# Changing a minibinder against a Pseudonocardia DUF6879 protein

The target is a DUF6879 domain-containing protein from Pseudonocardia.

Target sequence: MMTAAELRDFIREHFTETAFRLETLQQYEVASDGNDFGRYLRGEDAPTPERKGKWLQRLRDERDAGLYRHRVRIVTAPITDYTRFECEWGYAPNAEAGEDIRILDLSERDMPVVRYADEDFWLLDNEHAVSMHYGMAGEFLGASREPANIQALRNVRDVLWASAEPFSQWWARHPELHRDRRRAA

Starting binder: SDEEEQALGRAYKEFMAELGAEYPNFNVEHEKRMVFIYLEMKQLLRSGKLTLEEAIAELKKQMREVMQ

The predicted pose of the binder on its target:
């Protein structure tokens, strides 16, 4: 089972054209976020520039090199502060930097009945699959290669991508989720 | 089969949640050990060395033993 560092190296090796990520959980414990969730809750203006800036530059470099990074995030009601944080300080700037992000909001759309729709994974260059394993609190436990079932993973990617809405459209339609609107209410 | 692997995956997730509720000391190190058990059972199911029923039974047995 791969550690986070081994997974990062694996993605770097096998992401030469496309990378797809399915995110199915409502909470992730992300060590690289540092204190940013707490800072977000306290009303601070921006994420930690040193960490976020390096990531955004990587996304821009990927886009400029013709690499296609995309993801679907499945969300359920009620939308938590953590999900608002991910949207406002994560997905919004990532999308501007070149990540193609779609939301499947299950309060607005039905979940397609398809294998793997409830599992976190990466699919790299349409041929290399990695299952992501999380604890109940959203802690990353490790990743494992999925050498079989690649066609099923391509299928769930295509089905969920078609069912999901572009993040910028979804986020704009939900001003009540934005931190400024919640403060004014 | 695909259906069998999905059933094993559901059994794993459900039983992990059950153990998490049952044991106050449940933690991430237990969960890491349980992932290895799940991946082993999945491989035994794929290779035909265990039936689905046998794989689920052995999965639950070994996951509970993690808490002992």
């Amino acid at each position: 089972m791969m550690t986070a560092a081994e997974l990062r190296d694996f993605i770097r090796e096998h992401f030469t054209e496309t990378a797809f990520r399915l995110e199915t959980l409502q909470q992730y414990e992300v060590a690289s976020d540092g204190n940013d969730f707490g800072r977000y809750l306290r009303g601070e203006d921006a994420p930690t520039p040193e960490r976020k800036g390096k990531w955004l530059q990587r996304l821009r470099d990927e886009r400029d090199a013709g690499l296609y990074r995309h993801r679907v995030r499945i969300v359920t009601a009620p939308i938590t502060d953590y999900t608002r944080f991910e949207c406002e300080w994560g997905y919004a700037p990532n999308a501007e930097a070149g990540e193609d992000i779609r939301i499947l909001d299950l309060s607005e759309r039905d979940m397609p009945v398809v294998r793997y729709a409830d599992e976190d994974f990466w699919l790299l260059d349409n041929e290399h699959a990695v299952s992501m394993h999380y604890g109940m609190a959203g802690e990353f436990l490790g990743a494992s290669r999925e050498p079989a079932n690649i066609q099923a993973l391509r299928n769930v990617r295509d089905v969920l991508w078609a069912s999901a809405e572009p993040f910028s459209q979804w986020w704009a339609r939900h001003p009540e989720l934005h931190r400024d609107r919640r403060r004014a209410a | 089969s695909d259906e069998e692997e999905q059933a094993l995956g559901r059994a794993y997730k459900e039983f992990m949640a059950e153990l998490g509720a049952e044991y106050p000391n449940f933690n991430v190190e237990h969960e890491k050990r349980m992932v290895f058990i799940y991946l082993e059972m999945k491989q035994l199911l794929r290779s035909g060395k265990l039936t689905l029923e046998e794989a689920i039974a052995e999965l639950k047995k070994q996951m509970r033993e993690v808490m002992q």

Every structure and outcome here is a computed prediction, and none is a laboratory measurement.

## Trial 1: F15K

Q: What happens when Phe15, in the binder's first helix, becomes lysine?

A: The change is expected to help. Neither side chain keeps contact with the target, and binder Lys13 loses a hydrogen bond to the backbone of target Asp118, so the contacts do not explain the gain. F15K enters the running best.

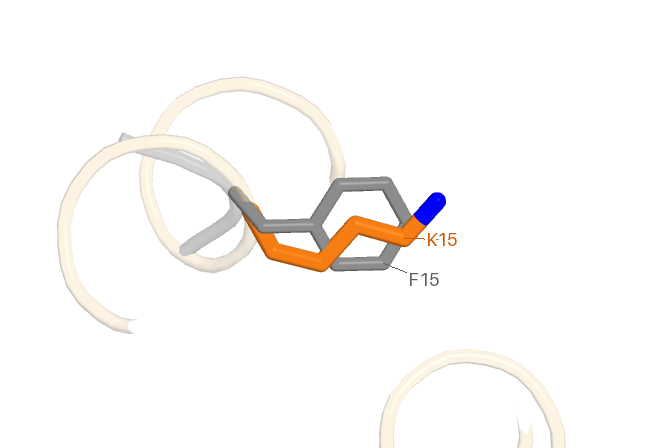
F15K, with the old side chain gray and the new one orange; target residues, blue in other close-ups, are too distant to be drawn. These views use one predicted model apiece and draw its polar contacts as dashes; the text goes by what most predictions agree on, which may be fewer bonds.

## Trial 2: G9F

Q: What if Gly9, on the same helix, becomes phenylalanine?

A: This is predicted to be helpful, and G9F is carried forward. Glycine makes no lasting contact, whereas the ring rests against target Asp118 and Glu119. Binder Arg10 also takes over from Lys13 in forming a salt bridge with Asp118. The likely benefit is a side chain long enough to reach the target.

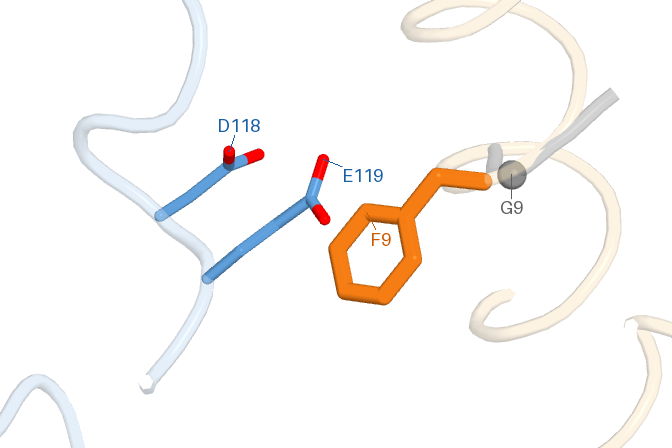
G9F beside target Asp118 and Glu119.

## Trial 3: E31K

Q: Glu31, in the binder's second helix, lies near the negative charge of target Glu139. How does lysine fare there?

A: It is expected to hurt badly. Glu31 fits against target Gly135 and Leu141 and hydrogen-bonds to the backbone of Met136; with lysine, the binder cannot be placed reliably. That fit and bond probably outweigh any repulsion, and Glu31 stays.

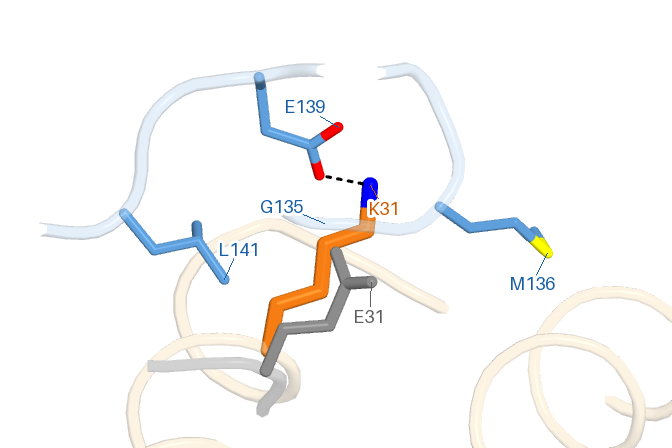
E31K with target Gly135, Met136, Glu139 and Leu141.

## Trial 4: E5Q

Q: Does it matter if Glu5, early in the binder's first helix, becomes neutral glutamine?

A: The change is predicted to be harmless, but brings no gain and is not kept. Glutamine retains the hydrogen bond to target Asn149 and gives up the salt bridge with target Arg115, while binder Arg46 loses touch with target Ala148. These losses appear affordable.

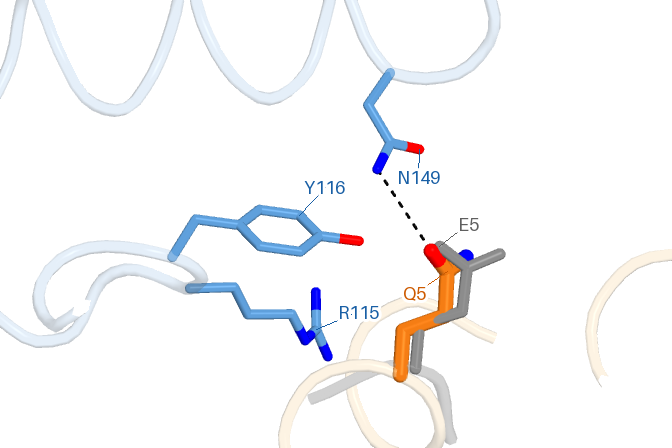
E5Q near target Arg115, Tyr116 and Asn149.

## Trial 5: E14A and F36E

Q: What comes of pairing E14A in the binder's first helix with F36E in its second?

A: Together they are expected to help, and both join the running best. Position 14 has no stable target contact before or after. Glu36 lies against target Met1 as phenylalanine does, and binder Leu39 now reaches Met1 too. That added packing may contribute, but neither change can be credited alone.

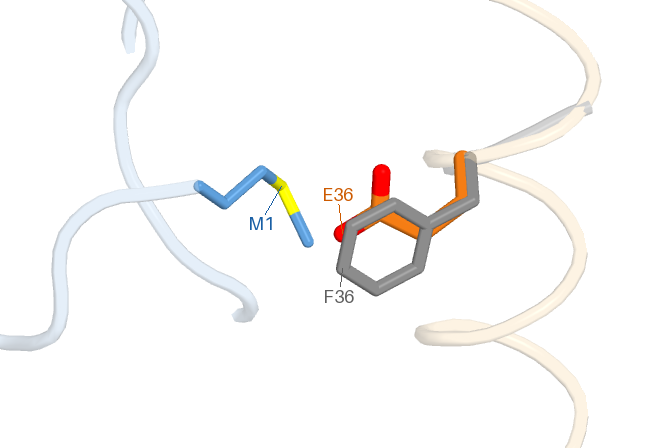
F36E next to target Met1.

## Trial 6: Y12K

Q: How does the binder respond to lysine in place of its first-helix Tyr12?

A: Little difference is predicted, so Tyr12 remains. Neither residue holds on to the target. Elsewhere, binder Glu5 gains packing and a hydrogen bond with target Tyr116, while binder Lys13 loses its hydrogen bond to the target's Tyr134 backbone and binder Val35 leaves target Leu141. These shifts may cancel.

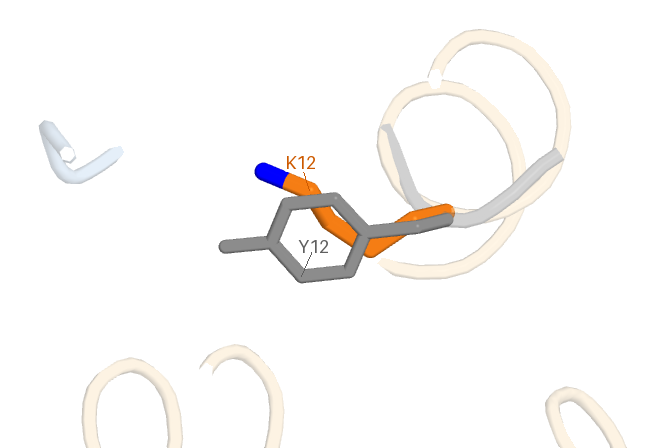
Y12K, with no target residue near enough to show.

## Trial 7: E31K and E36V

Q: Suppose E31K comes with E36V, further along the binder's second helix. What then?

A: The pair is predicted to be very harmful and is dropped. Lys31 forms a salt bridge with target Glu139 and still meets Leu141, but loses the Gly135 packing and the Met136 backbone bond. Val36 only grazes target Met1. Binder Lys13, Met16 and Leu39 also lose their contacts with target Tyr134, Met136 and Met1, respectively. Given trial 3, E31K is the likelier cause: pairing opposite charges seems a poor trade for glutamate's fit.

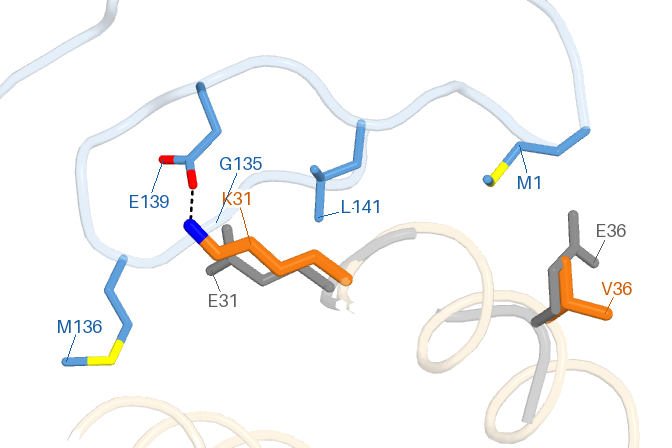
E31K and E36V with target Met1, Gly135, Met136, Glu139 and Leu141.

## Trial 8: F26L

Q: What does shrinking the binder's loop residue Phe26 to leucine do?

A: It is expected neither to help nor to hurt, and is not adopted. The ring leans on target Met136, which leucine scarcely reaches, while binder Glu5 gains a hydrogen bond to target Tyr116. Close packing from this loop position seems optional.

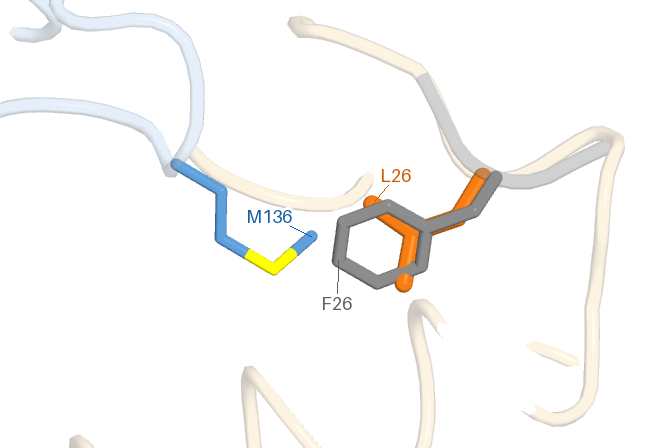
F26L beside target Met136.

## Trial 9: K32N

Q: What if Lys32, in the binder's second helix, becomes asparagine?

A: This is expected to hurt severely, so Lys32 stays. Lysine lies against target Leu141, and the variant has no dependable predicted placement. Plausibly, lysine's long hydrocarbon stem supplies packing that short, polar asparagine cannot. Asparagine is also less suited to helices.

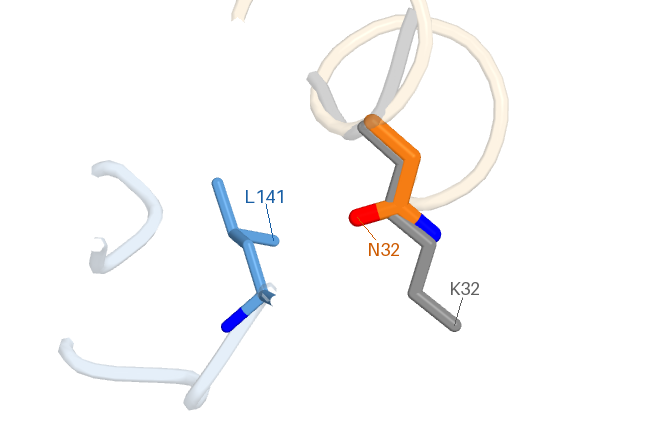
K32N laid onto the earlier design's pose, near target Leu141.

## Trial 10: R46Y

Q: How does tyrosine compare with Arg46, further along the same helix?

A: Tyrosine is predicted to be harmful and is not kept. Both side chains contact target Ala148, but only arginine makes a salt bridge with target Glu146. The missing charge pair probably accounts for the setback.

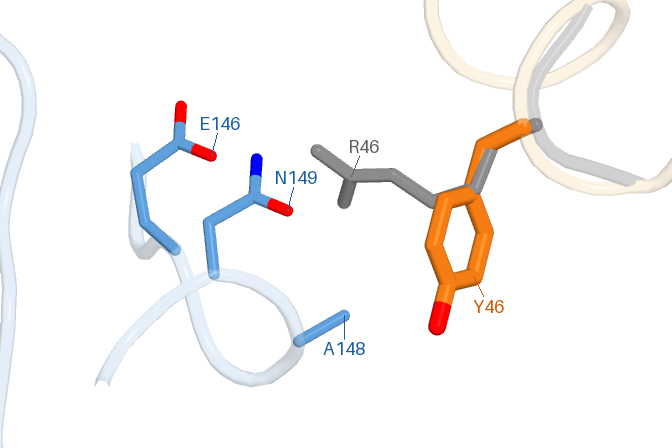
R46Y with target Glu146, Ala148 and Asn149.

## Trial 11: F9K

Q: Binder Phe9 faces target Asp118 and Glu119. What does lysine do in its place?

A: The swap is predicted to be harmless but no better, and Phe9 is retained. Salt bridges replace packing on those acidic residues. Meanwhile, binder Glu5, Arg10 and Lys13 lose their polar links to target Asn149, Asp118 and Tyr134, respectively. Binder Leu39 gains contact with target His133, and binder Arg46 nears the like charge of target Arg115. Either a ring or a long positive side chain appears to serve here.

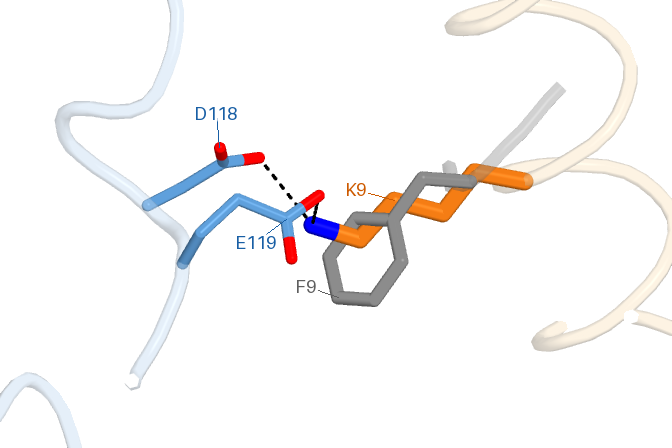
F9K facing target Asp118 and Glu119.

## Trial 12: E36Y

Q: What happens when binder position 36 becomes aromatic again, this time as tyrosine?

A: No real change is expected, and Glu36 stays. Tyrosine keeps the packing against target Met1 and adds a hydrogen bond to its backbone. An extra bond need not improve a design, perhaps because polar groups must give up water to form it.

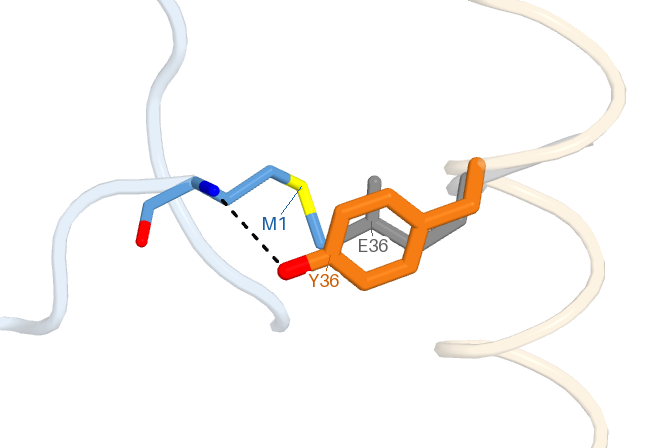
E36Y beside target Met1.

## Trial 13: F26E

Q: What about a charged glutamate at Phe26 in the binder's loop?

A: It is predicted to be harmless, leaving the running best as it is. Packing against target Met136 dwindles to a light touch, and binder Lys13 loses its bond to the backbone of target Tyr134. As with leucine, the ring seems dispensable.

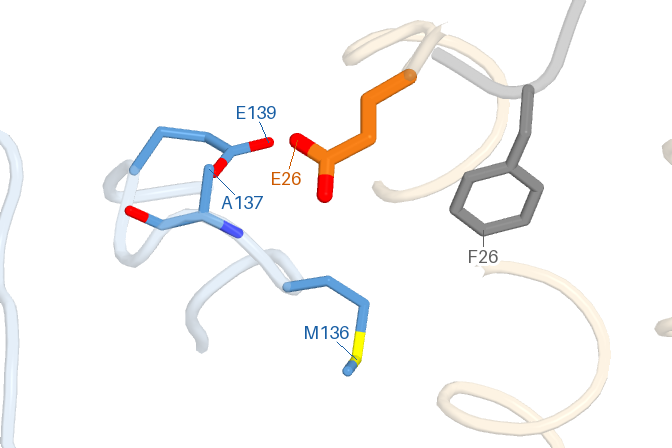
F26E near target Met136, Ala137 and Glu139.

## Trial 14: E36V

Q: How does the binder fare with E36V alone?

A: Valine is expected to make little difference and is not carried forward. It hardly reaches target Met1, which glutamate contacts, and binder Leu39 loses Met1 as well. This tolerance strengthens the inference that E31K causes the damage in trial 7.

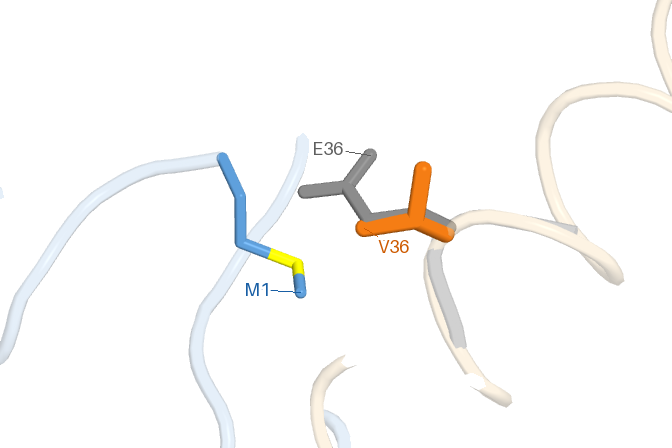
E36V next to target Met1.

## Trial 15: E3W

Q: What does bulky tryptophan do at Glu3, near the start of the binder's first helix?

A: The predicted effect is neutral, so Glu3 remains. Either residue rests against target Arg115, and binder Glu5 picks up packing and a hydrogen bond with target Tyr116. As in trials 6 and 8, reaching Tyr116 comes with no net gain.

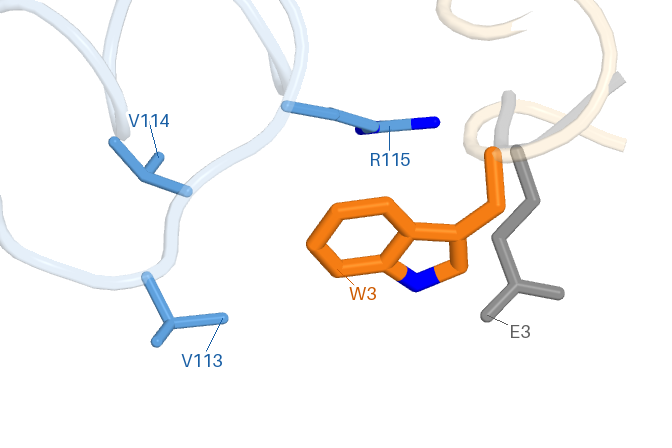
E3W with target Val113, Val114 and Arg115.

## Trial 16: L39Q and K42H

Q: What follows from making L39Q and K42H together, about a turn apart on the binder's second helix?

A: They are expected to hurt greatly, and neither is kept. Leu39 sits against target Met1 and Ser144, whereas glutamine merely brushes His133 and Ser144. Lys42's salt bridge with target Glu146 gives way to faint histidine contacts with Glu146 and Arg115. Binder Lys13, Glu36 and Arg46 also lose target Tyr134, Met1 and Ala148, respectively. Lost packing, lost charge pairing or both could be responsible.

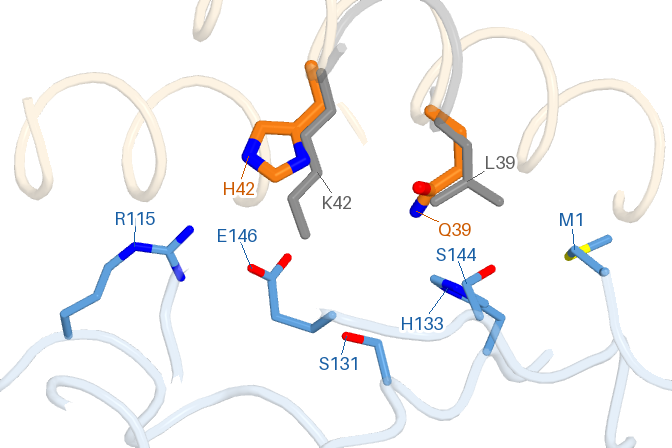
L39Q and K42H with target Met1, Arg115, Ser131, His133, Ser144 and Glu146.

## Trial 17: L39R

Q: And if binder Leu39 alone changes, to arginine?

A: This is predicted to be very harmful, and Leu39 stays. Where leucine nestles against target Met1 and Ser144, arginine leaves the binder without a trustworthy placement. Taken with trial 16, this suggests that the site prefers a compact nonpolar side chain.

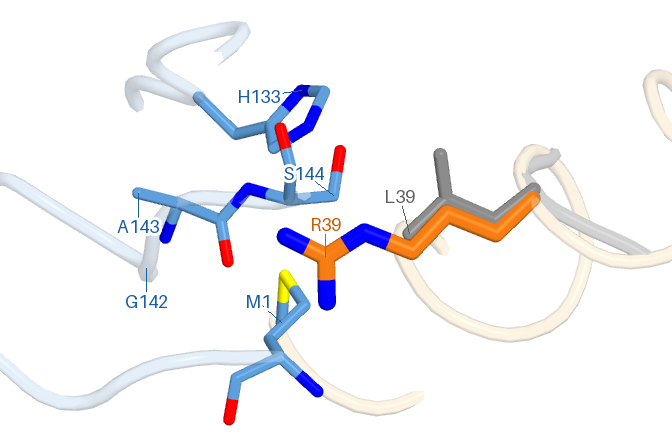
L39R laid onto the earlier design's pose, among target Met1, His133, Gly142, Ala143 and Ser144.

## The resulting design

The overall best comes from trial 5 and carries G9F, E14A, F15K and F36E. It is predicted to be far better than the start, with a confidently modelled interface.

Final binder: SDEEEQALFRAYKAKMAELGAEYPNFNVEHEKRMVEIYLEMKQLLRSGKLTLEEAIAELKKQMREVMQ

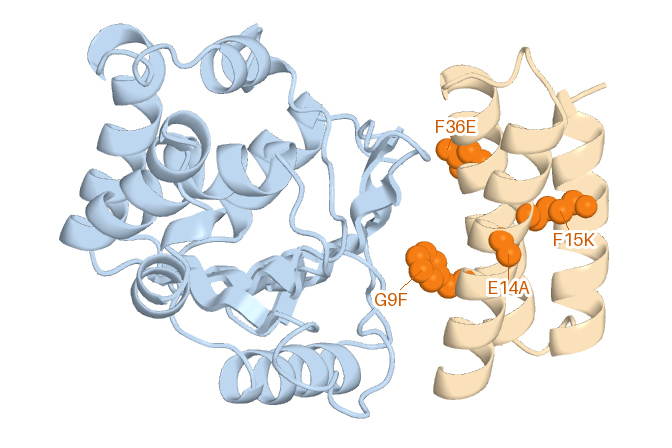
The whole final complex, with the target pale blue, the binder pale orange and side chains that differ from the start as orange spheres.

## What this target wants from a binder

The predictions favor an interface carried by the binder's second helix: glutamate at 31 to bond with the target's Met136 backbone, a long side chain such as lysine at 32 against target Leu141, and nonpolar leucine at 39 against target Met1 and Ser144. Binder Val35 packs among Met1, His133 and Leu141 of the target, though it is never varied. Positive side chains are favored opposite target Glu146, with direct support for binder Arg46 and only paired evidence for Lys42.

On the first helix, the predictions favor a substantial side chain at 9, aromatic or positive, reaching target Asp118 and Glu119. They also prefer lysine to phenylalanine at 15, away from the interface. Binder positions 3, 5, 12 and 26 tolerate the replacements tried, as does Glu36.

The changes to avoid, by these predictions, are lysine at 31 despite the nearby negative charge, asparagine at 32, arginine at 39, the L39Q and K42H pair, and giving up the salt bridge at 46.